# Nanobody variants against Leptospira peptide deformylase

The nanobody covered a mixed surface of peptide deformylase from Leptospira interrogans serogroup Icterohaemorrhagiae serovar Lai: a largely hydrophobic patch of helix and strand residues, an adjoining proline-rich loop, and the C-terminal tail. All structures and binding effects described here were computed, not measured.

Target sequence: MSVRKILRMGDPILRKISEPVTEDEIQTKEFKKLIRDMFDTMRHAEGVGLAAPQIGILKQIVVVGSEDNERYPGTPDVPERIILNPVITPLTKDTSGFWEGCLSVPGMRGYVERPNQIRMQWMDEKGNQFDETIDGYKAIVYQHECDHLQGILYVDRLKDTKLFGFNETLDSSHNVLD

Starting nanobody sequence: EVQLVESGGGLVKPGGSLRLSCAASGFPISMFSMAWFRQAPGKEREFVSAIIFGGETNYADSVKGRFTISRDNAKNSLYLQMNSLRAEDTAVYYCAAGLGGFENDPFSYWGQGTLVTVSS

Backbone model:
Amino acid sequence: MSVRKILRMGDPILRKISEPVTEDEIQTKEFKKLIRDMFDTMRHAEGVGLAAPQIGILKQIVVVGSEDNERYPGTPDVPERIILNPVITPLTKDTSGFWEGCLSVPGMRGYVERPNQIRMQWMDEKGNQFDETIDGYKAIVYQHECDHLQGILYVDRLKDTKLFGFNETLDSSHNVLD
Amino acid sequence: EVQLVESGGGLVKPGGSLRLSCAASGFPISMFSMAWFRQAPGKEREFVSAIIFGGETNYADSVKGRFTISRDNAKNSLYLQMNSLRAEDTAVYYCAAGLGGFENDPFSYWGQGTLVTVSS
């Protein structure tokens, strides 16, 4: 069990292209430890997803998972999943907008519009291949996390840079103290 | 200034219908997650329904099939259509707005509430 340091925007590693994971690699103890560390890191930071480049590892590995809606009801669940070597193809020109946040851009949110239905092909940690149509909130999360594998941060996709700011200011523009 | 103002509450008989409205000002509701919550006397506030991300809607199990959330972006207003009302639906209903996000953001803006009473 180990929580790893999350790299912040400005670190050049976050802008590099990640390499595919081989089927031989997924059998190693090193890979299994990495996956465990990625989940520990994501959960500790209370994220919905984490990509390996965010902890300095330039491999096409994404972990996702958020099933605790008791504190923030109405937020859709994202089942836990390990996503290797993903390929995403937008299936529609229709977009949905969302205030995205990123563990590598802490304390901020920005409004991003993304295709709301995608095809995703990927491999899991057991070597199984998947090819699925994904829509809704999961489609946005997967696109966000998979962008990291191409050195893309959500700030690159902002609808309007005026729709980007610090959480404290955006959330507390109301005077909620009194 | 951001404001949320609820209306449409009142007294209704069991099996009846009401439509709640929430007028928003100071921000475009199309860019926020919007929700209804309710609080009965002596009870904790509970989730009723939300319209999030691209129009995706969620409902508490207790209201599924009876309540419908909607919004009108041109009027900057959120609605809750409540059908087949029951005594247990009696509560103050609150409109809420928040950014919503990958990091479990809370609803930051709340209205003052509108009372719904379901009684013979």

Residues are numbered sequentially along each chain, not by an antibody scheme. Each mutant was made from and compared with the running best, initially the starting nanobody.

1. With M31I+D105W applied, binding was predicted to persist about unchanged. In CDR1, I31 kept the backbone hydrogen bond to target W99. In CDR3, W105 traded a salt bridge with target R109 for packing against target Y72, R109, L170 and D171 and a backbone hydrogen bond to Y72. Gains and losses may have cancelled, and neither edit was kept.

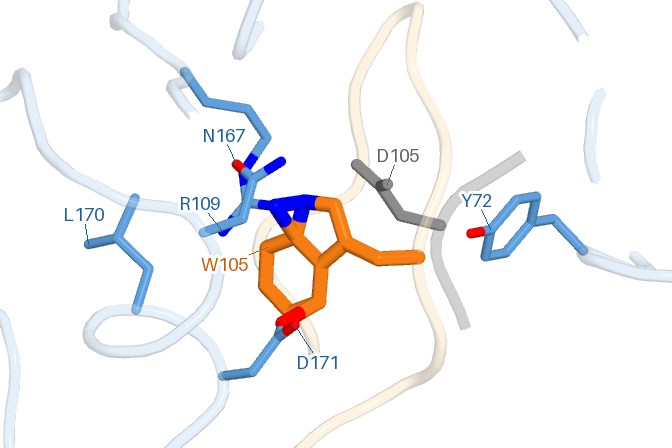
D105W is shown with the old side chain in gray, the new one in orange, and target Y72, R109, L170 and D171 in blue. Throughout, dashed lines are the polar contacts of just the one model drawn; a bond that most other predictions lack is treated as absent in the text.

2. The N104K variant was much like the running best in predicted binding. The longer CDR3 side chain still lay against target Y72 and reached target S66 with a hydrogen bond, while binder F53 lost part of its packing. The edit was set aside.

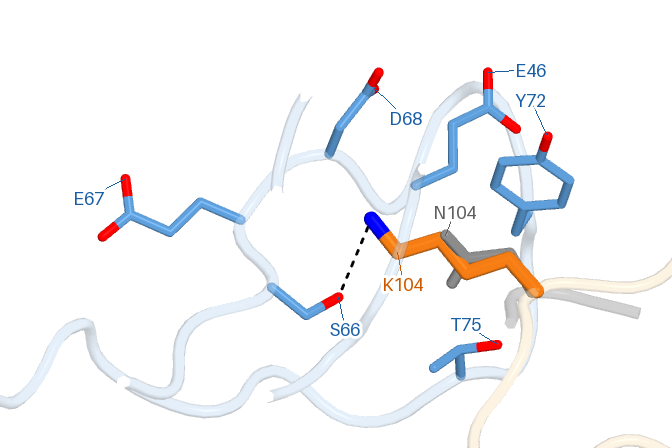
N104K is shown with target S66, E67, D68 and Y72.

3. Predicted binding after P28R+F53I was slightly improved. Position 28 in CDR1 made no steady contact before or after. In CDR2, F53 had packed against target S96, F98, G136, Y137 and I140, whereas I53 only grazed target G97, W99 and Y111. Binder A50 and I52, however, gained packing against target G74 and Y137, respectively. CDR2 may have settled differently, but neither edit could be credited alone. This mutant became the running best.

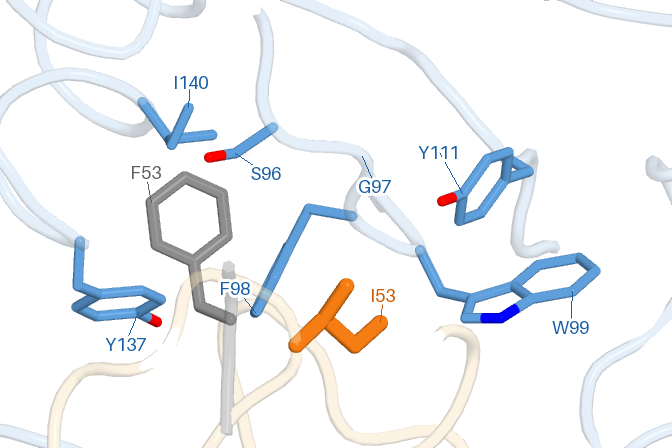
F53I is shown with target G97, F98, W99, Y111 and Y137.

4. Mutant G100E had greatly diminished predicted binding and was dropped. The CDR3 glycine had lightly touched target W99 and R109, and with glutamate the nanobody could not be placed reliably. The loop may need glycine's small size or backbone freedom here.

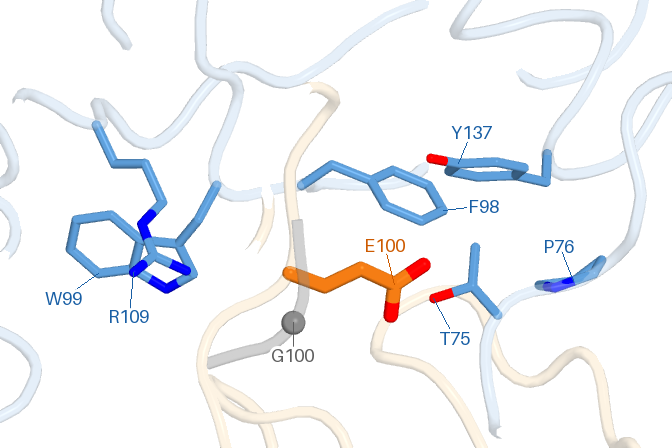
G100E is shown with target T75, F98, W99 and R109.

5. Judged against the running best, the G26T+S108H variant's predicted hold was looser. Binder G26 had skimmed target D178, and binder S108 had packed against target D171 and hydrogen-bonded to its backbone. No dependable complex emerged to show which edit was responsible, and both were discarded.

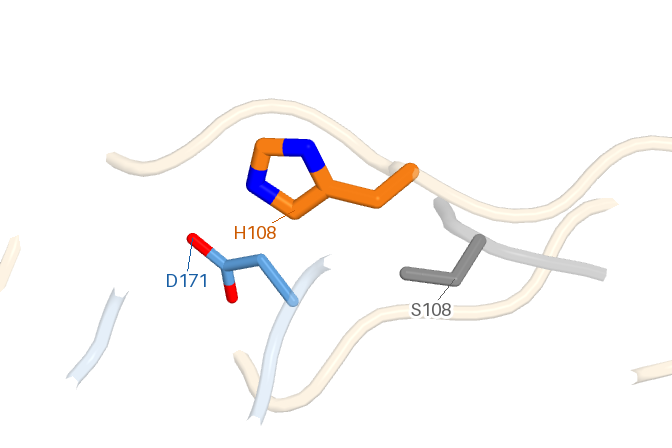
S108H is shown with target D171.

6. With E56Y+D105Y applied, binding was predicted to weaken sharply. Binder E56 had rested on target P76 and hydrogen-bonded to the Y137 backbone, while binder D105 had paired with target R109. Bulky rings may have disrupted either contact, but the mutant's placement was too uncertain to tell. Neither edit was kept.

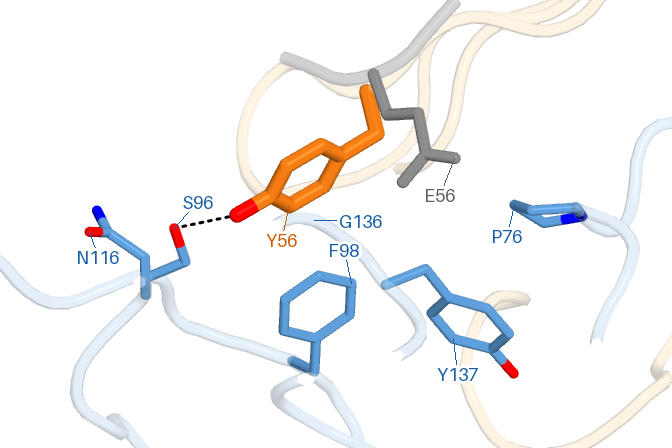
E56Y is shown with target P76, F98, G136 and Y137.

7. The I53W variant was about equal to the running best in modelled binding. Tryptophan packed against target G97, F98 and Y137, where isoleucine had made only glancing contacts. Binder A50 and E56 lost their packing against target G74 and P76, possibly offsetting that gain. Isoleucine stayed.

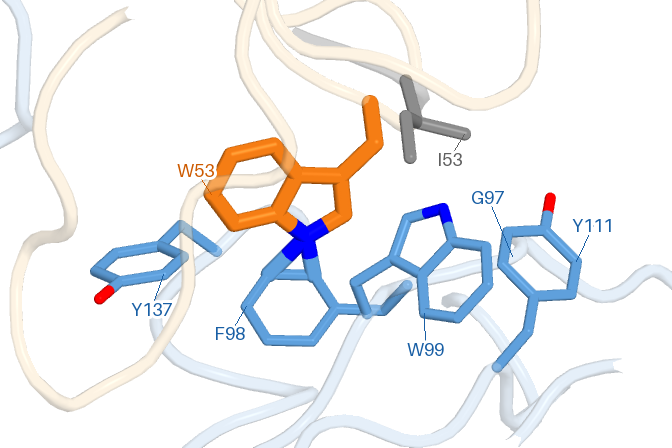
I53W is shown with target G97, F98 and Y137.

8. Predicted binding after G26L was essentially unchanged. Leucine brushed target N175 and V176 instead of D178, and binder F27 gained a backbone hydrogen bond with target N175. The tail seemed able to accommodate another arrangement without benefit, and the edit was not kept.

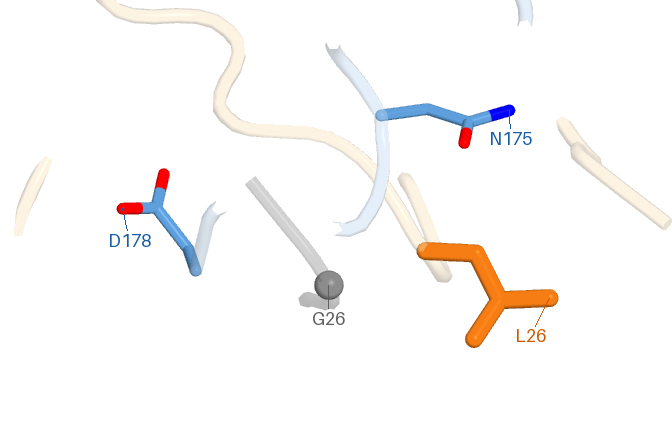
G26L is shown with target N175 and D178.

9. Mutant G101F had diminished predicted binding. The new CDR3 residue kept its backbone hydrogen bond to target Y137 and added packing against target G74, T75 and P76. However, binder A50 and E56 lost packing on that same loop, and binder F102 lost target Y137. The ring may have displaced more useful contacts, and glycine was retained.

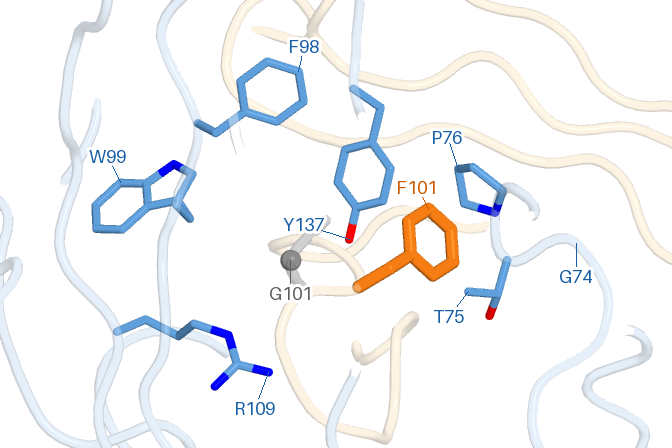
G101F is shown with target G74, T75, P76 and Y137.

10. Against the running best, the G100I variant's modelled hold was looser. Isoleucine reached target T75, but other CDR3 contacts with target Y137, I140 and Y72 were lost, and the edit was dropped. Since charged and hydrophobic replacements both did worse, position 100 probably depended on glycine's compactness or flexibility.

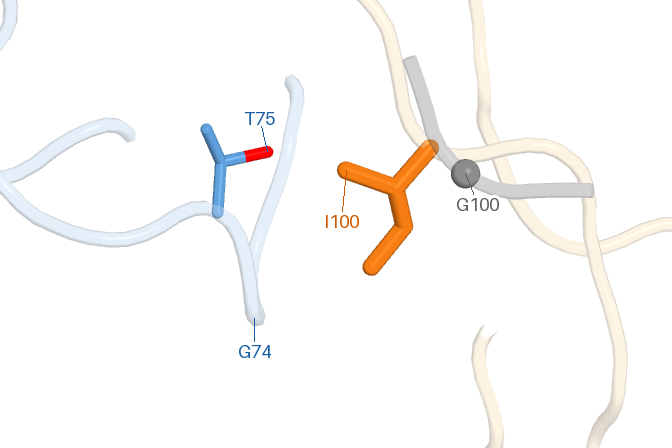
G100I is shown with target G74 and T75.

11. With F102L applied, binding was expected to stay about the same. Binder F102 had nestled among target F98, E100, Y137, I140, V141 and H144. Leucine kept target E100, Y137 and H144 and added a backbone hydrogen bond with target W99. An aromatic ring therefore seemed dispensable, although phenylalanine remained in the running best.

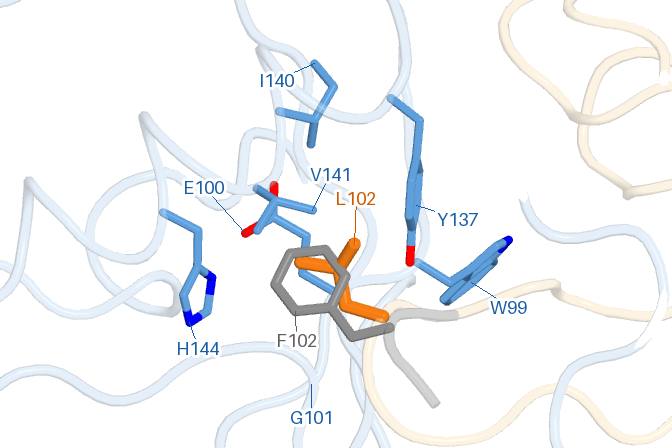
F102L is shown with target W99, E100, Y137 and H144.

12. The E56T variant was a weaker predicted binder than the running best and was rejected. It gave no trustworthy bound structure. Threonine is shorter than glutamate and uncharged, so it may have been unable to keep both the packing against target P76 and the hydrogen bond to the target Y137 backbone.

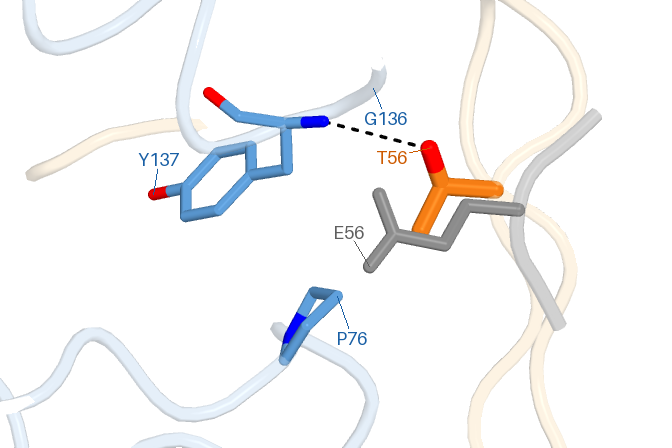
E56T is shown with target P76, G136 and Y137.

13. Computed binding after M31R was about unchanged. Arginine lost methionine's packing against target Y111 and L177 but kept the backbone hydrogen bond to target W99, as isoleucine had in mutant 1. The main chain probably mattered more here than the side chain. Methionine stayed.

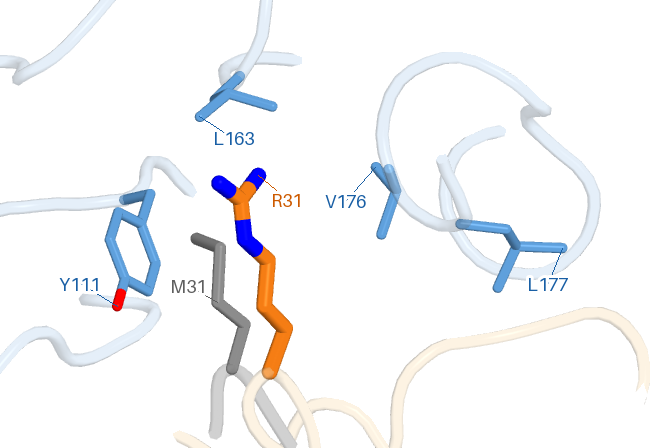
M31R is shown with target Y111, L163, V176 and L177.

14. Mutant G26Y+F102I had severely diminished predicted binding and was discarded. It replaced a glycine near target D178 and the ring occupying the hydrophobic patch, and yielded no reliable complex. Leucine had been tolerated at each position, so tyrosine's bulk or isoleucine's branching near the backbone may have been the difficulty, but the two were not separated.

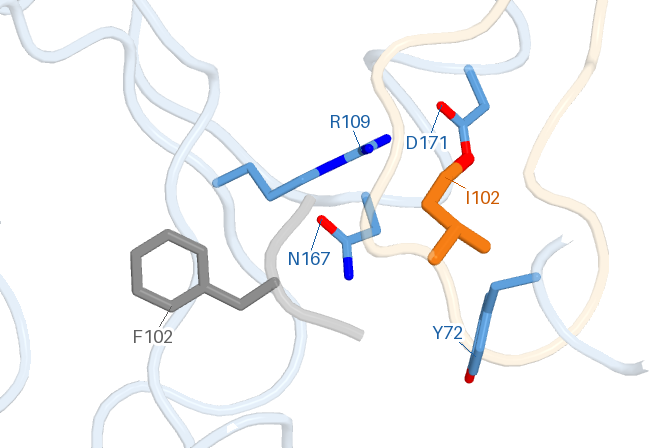
F102I is shown with the old binder laid onto the new pose, alongside target Y72, R109, N167 and D171.

15. Compared with the running best, the N58W variant's predicted hold was looser. Tryptophan pressed against target G74, T75 and P76, which asparagine had only grazed. Binder I52 lost packing against target P76 and Y137, and binder E56 also lost P76. As in mutant 9, a large ring on this loop seemed to crowd out its neighbours. The edit was dropped.

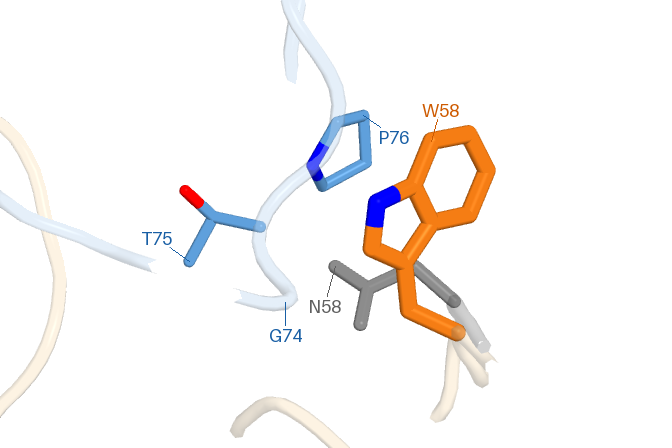
N58W is shown with target G74, T75 and P76.

16. With N104K+D105Q applied, binding was predicted to strengthen greatly. Binder D105 had formed a salt bridge with target R109 but sat close to the like charge of target D171. Neutral Q105 hydrogen-bonded to and packed against R109 without that repulsion. Binder K104 only brushed target R71 and Y72, where asparagine had packed against Y72. Charge relief may have helped, but it could not be the whole explanation, since mutants 1 and 6 also removed the aspartate without benefit. N104K alone had changed little on an earlier background, which pointed to glutamine or the combination, though D105Q was never tested alone. This mutant became the running best.

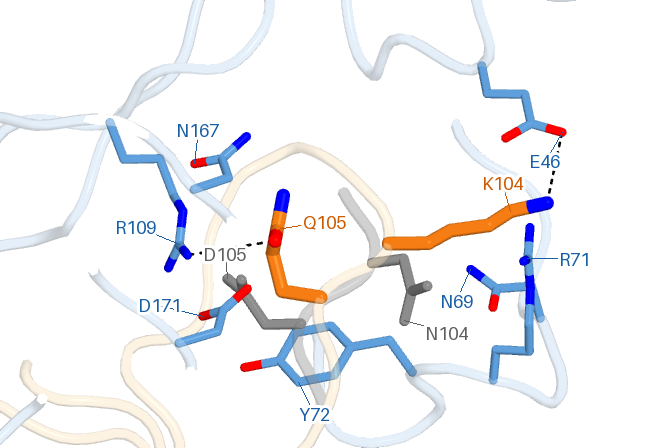
N104K+D105Q is shown with target R71, Y72, R109 and D171.

17. The R28K+S33F variant was a weaker predicted binder than the running best. Neither CDR1 position had made steady contact before. K28 lightly touched target D178 and F33 packed against target T75 and F98, while binder F102 lost target F98 and Y137. The new ring may have competed with F102, though the effect of R28K was not separated. Neither edit was kept.

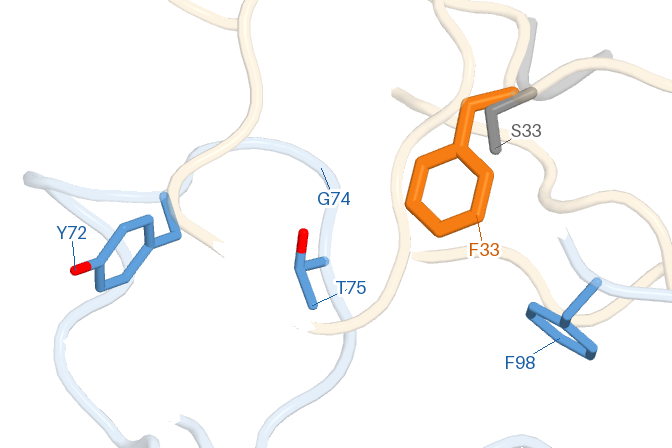
S33F is shown with target Y72, G74, T75 and F98.

18. Predicted binding after I53H+Q105H was about unchanged. Binder H53 added target F98 to the existing contact with G97. Binder H105 still packed against target R109 but hydrogen-bonded to target D171 instead. Another polar, mostly neutral residue thus seemed acceptable at 105, but the running best stood.

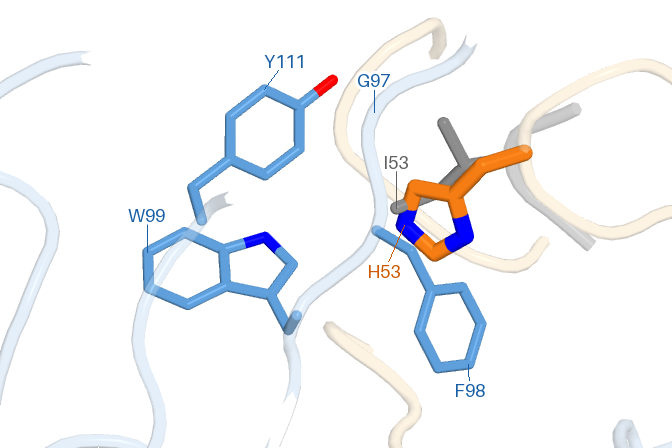
I53H is shown with target G97, F98, W99 and Y111.

19. Mutant I29P had enhanced predicted binding. Neither residue at 29 made steady contact with the target, but binder G26 gained a backbone hydrogen bond with target D178, and binder R28 bonded to the backbones of target N175 and V176. Some contacts with target G97 and D171 were lost. Proline restricts the backbone and may have shaped CDR1 to pair with the tail. This mutant became the running best.

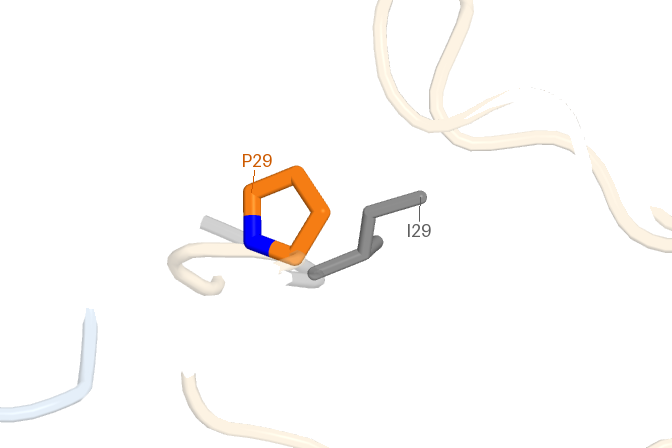
I29P is shown with no target residue close enough to be drawn.

The overall best was mutant 19, which carried P28R+I29P+F53I+N104K+D105Q. It was predicted to bind far better than the starting nanobody, and its interface was modelled with confidence.

Final sequence: EVQLVESGGGLVKPGGSLRLSCAASGFRPSMFSMAWFRQAPGKEREFVSAIIIGGETNYADSVKGRFTISRDNAKNSLYLQMNSLRAEDTAVYYCAAGLGGFEKQPFSYWGQGTLVTVSS

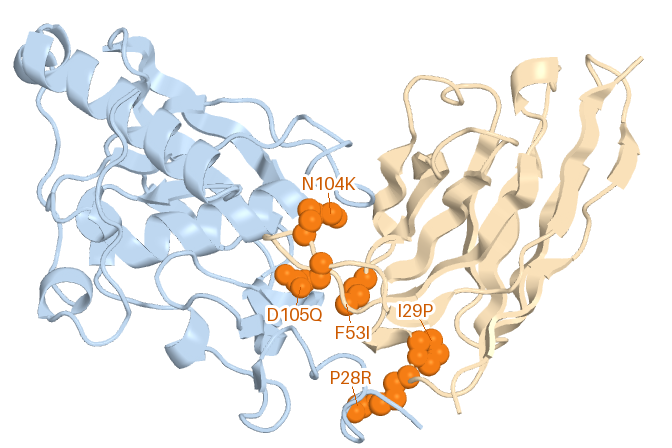
The whole final complex is shown with the target in pale blue, the binder in pale orange, and side chains that differ from the start as orange spheres.

The predictions favored a CDR3 with phenylalanine or leucine at 102, facing target Y137 and H144, and glycines at 100 and 101. In the final model, binder L99 lay against target W99, R109 and L170, while binder S108 and Y109 hydrogen-bonded to target D171. The largest predicted gain came from lysine at 104 together with a neutral, polar glutamine at 105, beside the opposite charges of target R109 and D171.

In CDR1, they favored proline at 29, with its neighbours bonding to the backbone of the target's tail. Position 31 tolerated different side chains while keeping its backbone bond to target W99. In CDR2, they favored glutamate at 56 and a modest polar residue at 58, leaving binder F47, A50 and I52 seated along the target loop from P73 to P76. Position 53 was permissive.

The predictions argued against adding a side chain at binder position 100, shortening E56 to threonine, or placing large rings at 58 or 101. F33, Y56, I102, Y105 and H108, like T26 and Y26, appeared only in unfavorable pairs and remained suspect. Added bulk against the target's proline-rich loop repeatedly made new contacts at the expense of existing ones, and predicted binding fell.